Scientist: The target is the YlbF family regulator from Eubacterium cellulosolvens: MDEVTVKLQELINAMKKSEDYVRYRELEAKLNNDPEMRQRIDQYRQRVFDMQQADRDLFEETDYVLHEFNTLLTEQTASDFLDAEGAVCRMIQRVVDAINREVDVKIPRV

The starting nanobody, numbered sequentially along its chain, is: QVQLVESGGGLVQAEGSLRLSCLVSGDILSRALAGWYRQAPGKQREFVARIFQYDNTGYADSVRGRFTISKDNSKKTLYLQMGSLQPEDTAVYYCRLGYRGSYWGQGTQVTVSS

Predicted starting complex, target first:
Amino acid sequence: MDEVTVKLQELINAMKKSEDYVRYRELEAKLNNDPEMRQRIDQYRQRVFDMQQADRDLFEETDYVLHEFNTLLTEQTASDFLDAEGAVCRMIQRVVDAINREVDVKIPRV
Amino acid sequence: QVQLVESGGGLVQAEGSLRLSCLVSGDILSRALAGWYRQAPGKQREFVARIFQYDNTGYADSVRGRFTISKDNSKKTLYLQMGSLQPEDTAVYYCRLGYRGSYWGQGTQVTVSS
């Protein structure tokens, strides 16, 4: 295994030990004991994902989605899970952005 | 209740920069669709920029590439970095949150002189 792969495994392990990831996994396990809530969360996540593929101004569309899922989004477990998921996604994005910024391939031009 | 307070507006010369801030008094910024709108004299309020889940952003065509929306959930603050400002950007700028309803700030004036 080359040095890059070794360091990548070390990075992955550090990410899995972070407070954000540990909290995310704890909340995920809690949701696995409530299949109905888990299904509603998955529906919400899908609606948000689909909506964000669209146009620039989303306030009307978002208002409808947040109203539809209002009861779910006021549940502490669901709210905490979505916050934790967001934190993990932001952590991953920071790593990807750093790699892309620092290990860039220059394409020569005349 | 949730209060939004804009700051950072002012007078700036064309091609200048400003950074607007919107302080959120509630604990909802991380979950809300957050955005900026603006209203020039005699015109309707128009969308400028938004940020939502996973920091996904969107911009009006007129500001794309010049303005950057961002947020800091720990500081409960939404930002709009405005660069390459032109007189046409002169307006009152409003922050908005969408989270079980809509919340608006009272606005901050941005004036771009030629």

All structures and binding outcomes here are computed predictions, and none has been measured.

The first step is Leu33Ile in the binder's CDR1, where leucine rests against the target's Phe59 and Thr62. What happens?

Colleague: Computed binding drops sharply, and no reliable pose emerges. Isoleucine is just as hydrophobic but branches closer to the backbone, so shape probably matters here. The starting design remains the reference.

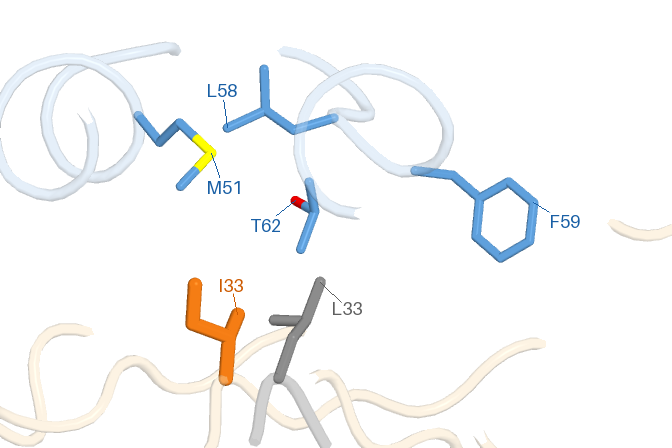
Leu33Ile near target Phe59 and Thr62, with the old side chain gray, the new one orange and target residues blue. Throughout, dashed lines are the polar contacts of just the one model drawn; the text goes by what most predictions agree on, which may be fewer bonds.

Scientist: What about Arg50Asp in CDR2? The arginine hydrogen-bonds to the backbone of target Arg56 and lies against Leu58.

Colleague: That is a far poorer predicted binder, with no dependable placement. Aspartate is probably too short to cover Leu58, and it brings negative charge toward an acidic target loop.

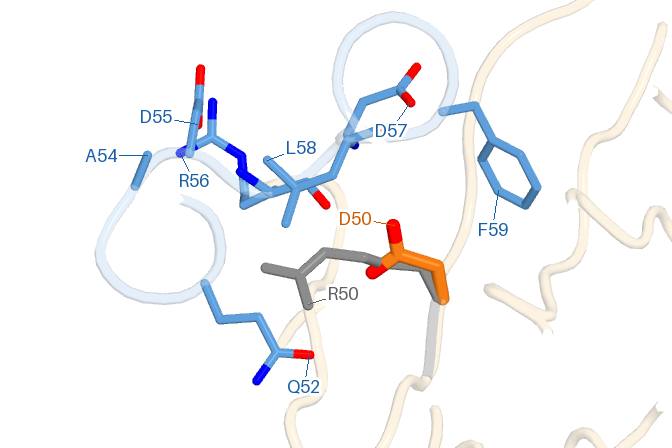
Arg50Asp, overlaid on the reference pose, near target Arg56, Asp57 and Leu58.

Scientist: Next is Gln53Trp, also in CDR2. The glutamine touches target Val48, and its backbone bonds to Gln52.

Colleague: Computed binding goes up, making this the reference. Tryptophan contacts Val48 and Thr62, and its backbone now bonds to target Arg90. Nearby, binder Tyr54 gains contact with Val48 and Phe49, while binder Phe52 leaves Thr62. The large ring likely covers this partly hydrophobic helical surface more fully.

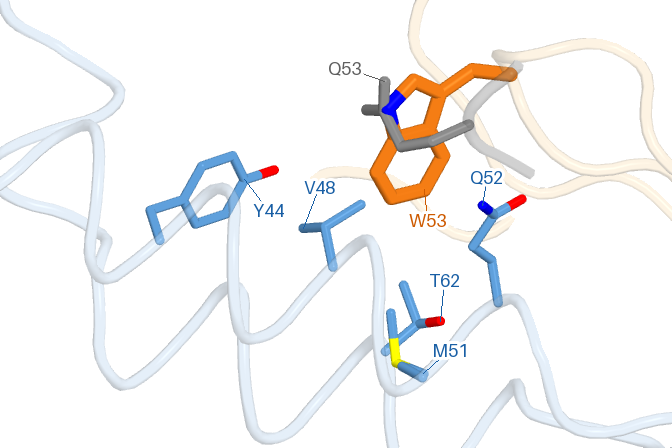
Gln53Trp with target Val48, Met51, Gln52 and Thr62.

Scientist: And Ser30Asn/Arg50Tyr? In CDR1, the serine's backbone bonds to target Arg90. The arginine touches target Leu58 and bonds to the backbone of Ala54 and Arg56.

Colleague: The pair gives a better predicted binder, and both swaps carry forward. Asn30 keeps the backbone bond and also leans on Arg90. Tyr50 stays against Leu58 but gives up the hydrogen bonds, and the binder's framework loses contact with target Arg56 and Asp57. Added packing may outweigh those losses, but this step cannot separate the two swaps.

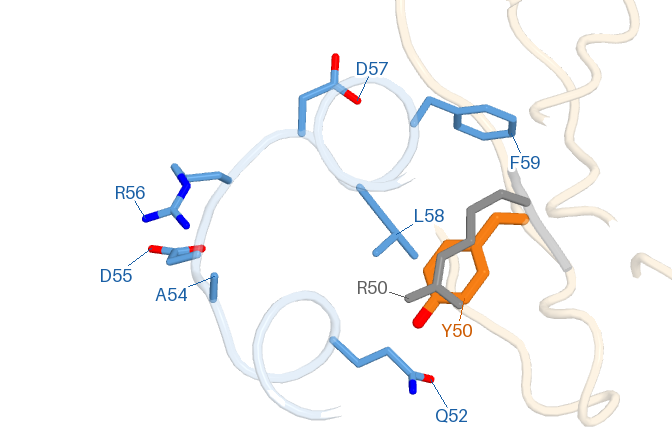
Arg50Tyr beside target Ala54, Arg56 and Leu58.

Scientist: In CDR3, glycine only grazes the target's Phe59, Thr62 and Leu66. What does Gly98Ser do?

Colleague: Computed binding goes up, so Ser98 joins the reference. It hydrogen-bonds to target Asp63, while the backbone bond from binder Gly101 to that residue disappears. Framework Tyr37 and Phe47 also regain contact with target Asp57. A small hydroxyl seems well suited to reaching the carboxylate without crowding it.

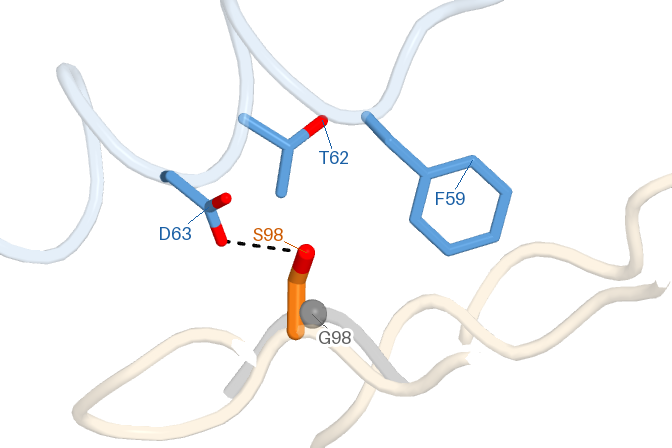
Gly98Ser with target Phe59, Thr62 and Asp63.

Scientist: Suppose Tyr50Arg puts the arginine back. The tyrosine now lies against target Leu58 and Phe59.

Colleague: Computed binding holds about level, and the reference keeps tyrosine. Arginine touches the same residues and restores the backbone bonds to target Ala54 and Arg56. Either side chain appears long enough to cover this patch. That hints that Asn30 drove the earlier paired gain, although the background now differs.

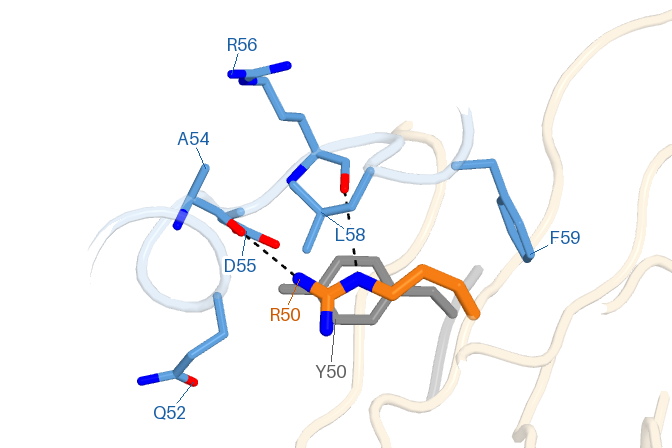
Tyr50Arg near target Ala54, Arg56, Leu58 and Phe59.

Scientist: How about Arg96Met in CDR3? This arginine rests on target Phe59 and forms a salt bridge with Asp63.

Colleague: Computed binding falls steeply, leaving no trustworthy pose. Methionine offers a long nonpolar chain but no charge, so the missing salt bridge is the likely cause.

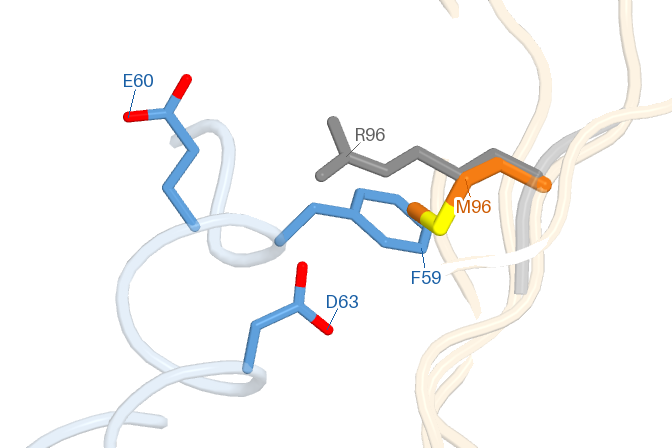
Arg96Met, overlaid on the reference pose, near target Phe59, Glu60 and Asp63.

Scientist: Then comes Ala34Glu/Ser98Asp. The CDR1 alanine just brushes target Phe59, and the serine bonds to Asp63.

Colleague: It is a much poorer predicted binder, without a convincing pose. Asp98 would face another carboxylate, and Glu34 puts bulk and charge where there may be little room. Either could be responsible.

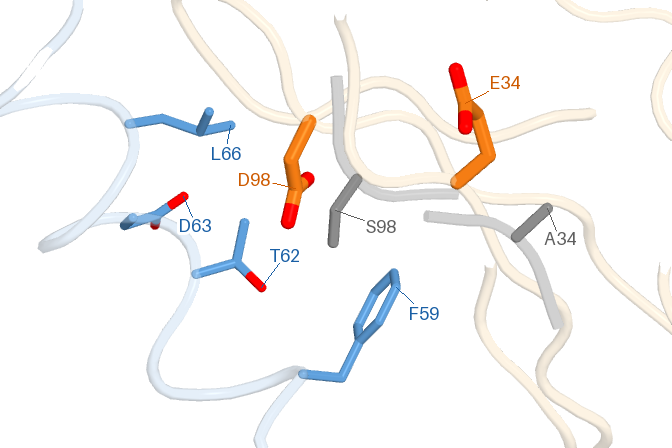
Ala34Glu/Ser98Asp with target Phe59, Thr62, Asp63 and Leu66.

Scientist: What of Arg31Lys in CDR1, where arginine makes a salt bridge with target Asp83?

Colleague: Computed binding is essentially unchanged, and the reference retains arginine. Lysine forms the same bridge, suggesting that either long, positive side chain serves.

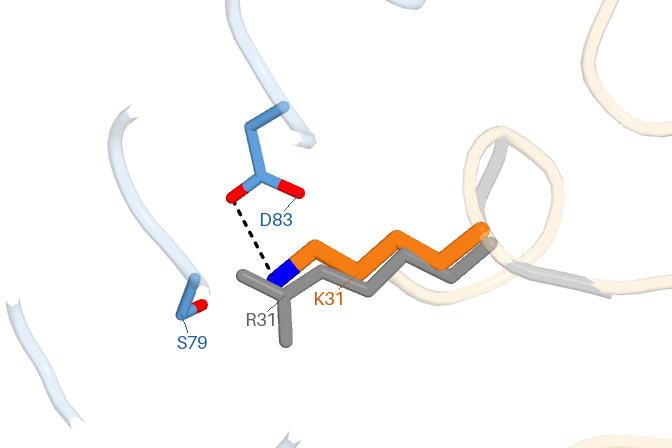
Arg31Lys near target Ser79 and Asp83.

Scientist: The binder's Asp55, in CDR2, sits against target Arg90 and Gln93. How does Asp55Glu fare?

Colleague: It is about as good a predicted binder, so aspartate stays. Glutamate still touches Arg90 and reaches target Arg94 for a salt bridge, but binder Tyr54 loses contact with Val48 and Gln52. The gain and losses may cancel.

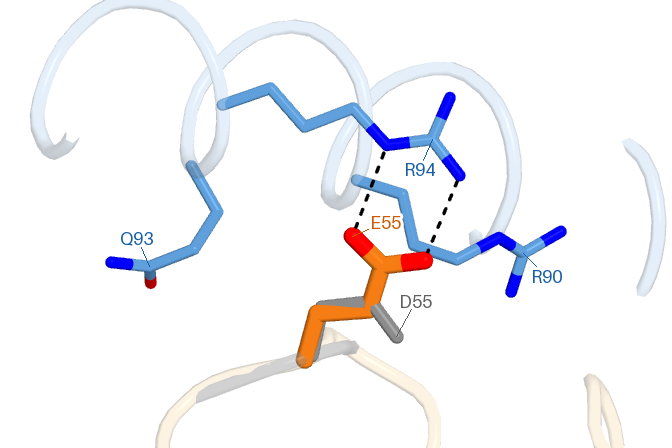
Asp55Glu with target Arg90, Gln93 and Arg94.

Scientist: And Ser98Arg, replacing the serine that hydrogen-bonds to target Asp63?

Colleague: Computed binding goes down a long way, and the pose becomes uncertain. Although the charge complements Asp63, arginine is probably too large for a spot that accommodates glycine and serine.

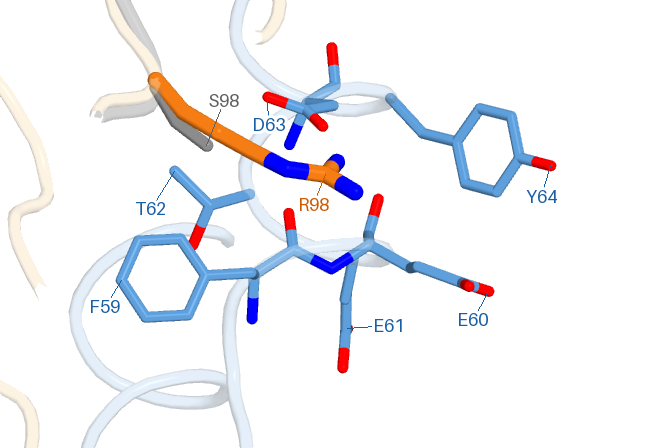
Ser98Arg, overlaid on the reference pose, near target Phe59, Thr62 and Asp63.

Scientist: Now take Tyr54Arg in CDR2. The tyrosine contacts target Val48, Gln52, Gly86 and Cys89, and hydrogen-bonds to Glu85.

Colleague: The result is a far poorer predicted binder that finds no reliable pose. Arginine could in principle pair with Glu85, but it likely cannot replace the ring's fit between helices, and its charge comes near target Arg90.

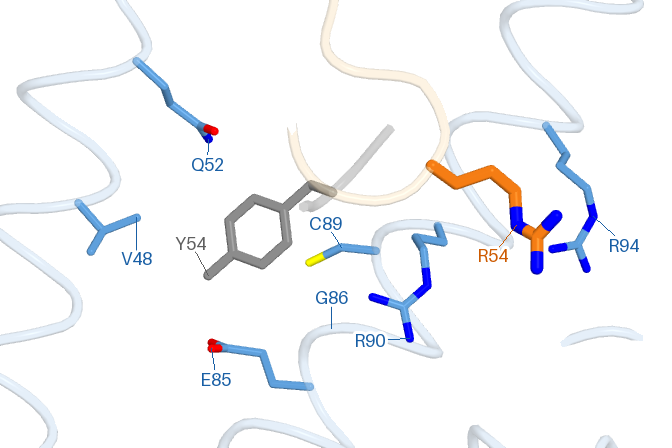
Tyr54Arg, overlaid on the reference pose, among target Val48, Glu85, Cys89 and Arg90.

Scientist: What does Arg31Glu do, at the salt bridge with target Asp83?

Colleague: Computed binding goes down heavily, with no credible pose. Reversing the charge presumably turns attraction into repulsion. Since lysine is tolerated, positive charge looks like the requirement.

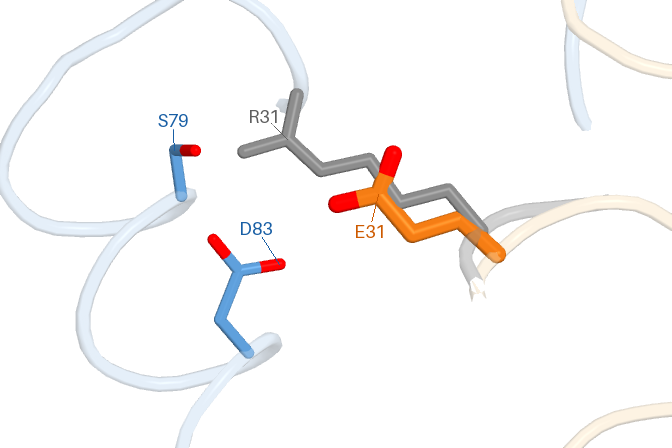
Arg31Glu, overlaid on the reference pose, near target Ser79 and Asp83.

Scientist: And Arg96Ser? Again, the arginine lies on target Phe59 and pairs with Asp63.

Colleague: This is a much poorer predicted binder, and its placement is unresolved. Serine offers neither the reach nor the charge. With methionine also faring badly, neither packing nor a small polar group appears to be enough.

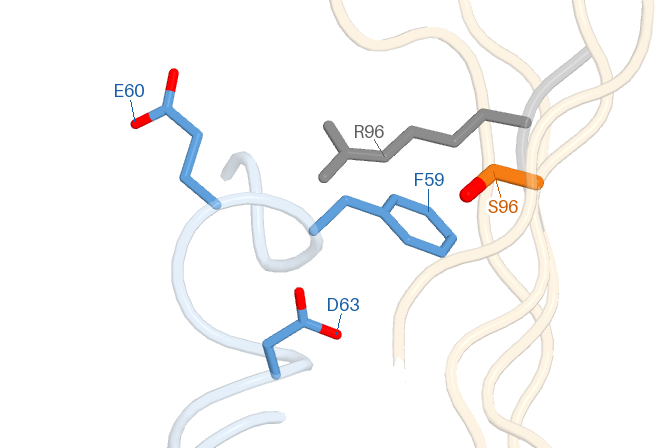
Arg96Ser with target Phe59, Glu60 and Asp63.

Scientist: Consider Asn30Tyr/Leu33Phe. The asparagine leans on target Arg90 and bonds to it through the backbone, while the leucine touches Leu58, Phe59 and Thr62.

Colleague: Computed binding declines sharply. Tyr30 lies against target Asp83 instead of Arg90. Phe33 keeps leucine's partners, but binder Tyr37 and Tyr50 lose Phe59, and Trp53 loses Thr62. The larger ring may displace its neighbors, though losing Arg90 could matter as much.

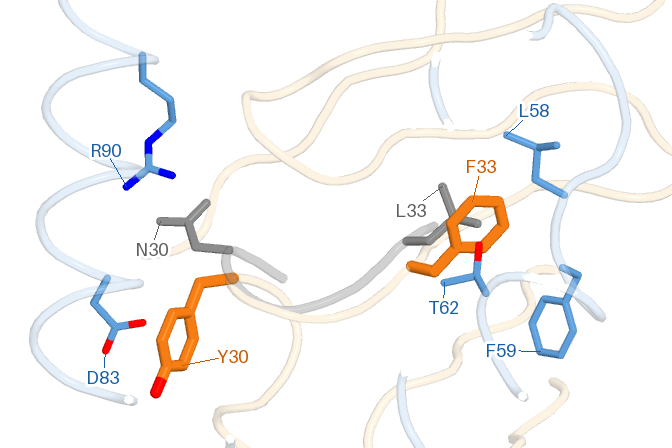
Asn30Tyr/Leu33Phe with target Leu58, Phe59, Thr62, Asp83 and Arg90.

Scientist: What about Leu33Tyr/Gly35Ser? The leucine touches that same target patch, and the CDR1 glycine has only glancing contact with Phe59.

Colleague: Together they make a far poorer predicted binder. Tyr33 keeps the packing and adds hydrogen bonds to target Asp57 and the backbone of Leu58 and Phe59, while Ser35 makes no lasting contact. Binder Asn30 shifts from Arg90 to Asp83, and Tyr37 loses Phe59. The new bonds seem not to repay that rearrangement, which either swap might cause.

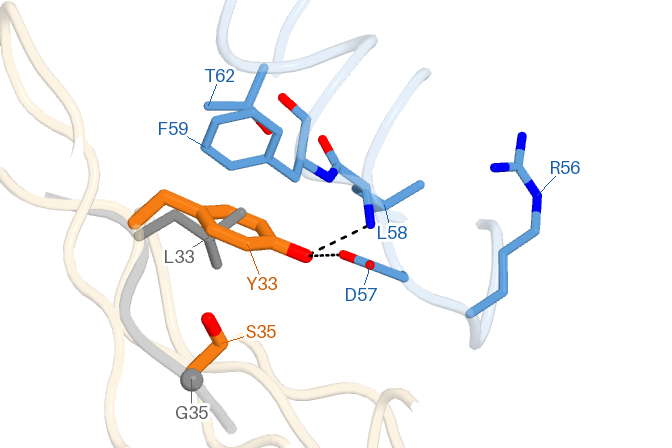
Leu33Tyr/Gly35Ser near target Asp57, Leu58, Phe59 and Thr62.

Scientist: And Asn30Gly/Tyr99Arg? The asparagine has its packing and backbone bond with target Arg90, and the CDR3 tyrosine hardly reaches Leu66.

Colleague: Computed binding goes down markedly. Gly30 only skims Arg90, and Arg99 remains at the fringe of Leu66. Binder Tyr54 also loses its Val48 contact and its bond to Glu85. Glycine may loosen CDR1, but the contacts do not show which swap is responsible.

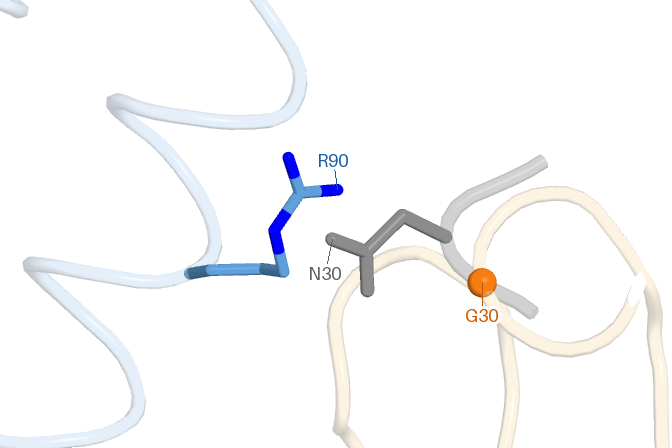
Asn30Gly beside target Arg90.

Scientist: Which design comes out best overall?

Colleague: The one carrying Ser30Asn/Arg50Tyr/Gln53Trp/Gly98Ser. It is a far better predicted binder than the start, with a confidently modelled interface.

Its sequence is: QVQLVESGGGLVQAEGSLRLSCLVSGDILNRALAGWYRQAPGKQREFVAYIFWYDNTGYADSVRGRFTISKDNSKKTLYLQMGSLQPEDTAVYYCRLSYRGSYWGQGTQVTVSS

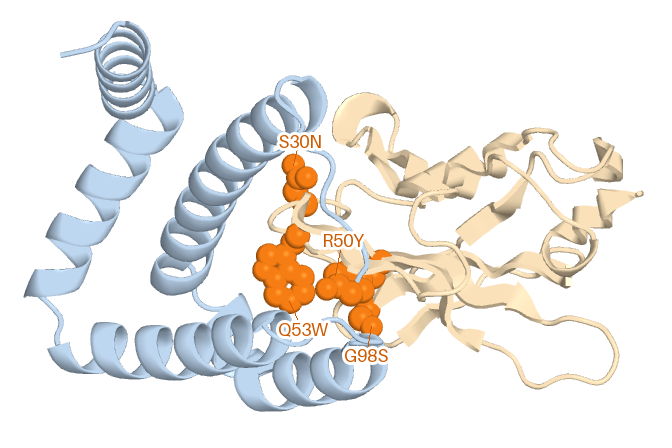
The final complex, with the target pale blue, the binder pale orange and side chains that differ from the start as orange spheres.

Scientist: So what does this target want from a binder?

Colleague: The predictions favor aromatic CDR2 residues on its helices: Phe52, Trp53 and Tyr54 around target Val48, with Tyr54 also reaching Glu85 and Cys89. Over target Leu58 and Phe59, they favor leucine at binder position 33 and tyrosine or arginine at 50, with framework Tyr37 and Phe47 meeting the adjacent Asp57.

Around that packing, they favor matched polar partners. Target Asp63 takes binder Arg96 and the small Ser98, and target Asp83 takes arginine or lysine at 31. Target Arg90 is met by binder Asn30 and by aspartate or glutamate at 55.

They argue against acidic residues at binder positions 31 and 50, removing the charge at 96, arginine at 54 or 98, and isoleucine at 33. Aromatics at 33, acids at 34 or 98, and tyrosine or glycine at 30 also look unfavorable, though that evidence comes only from paired swaps.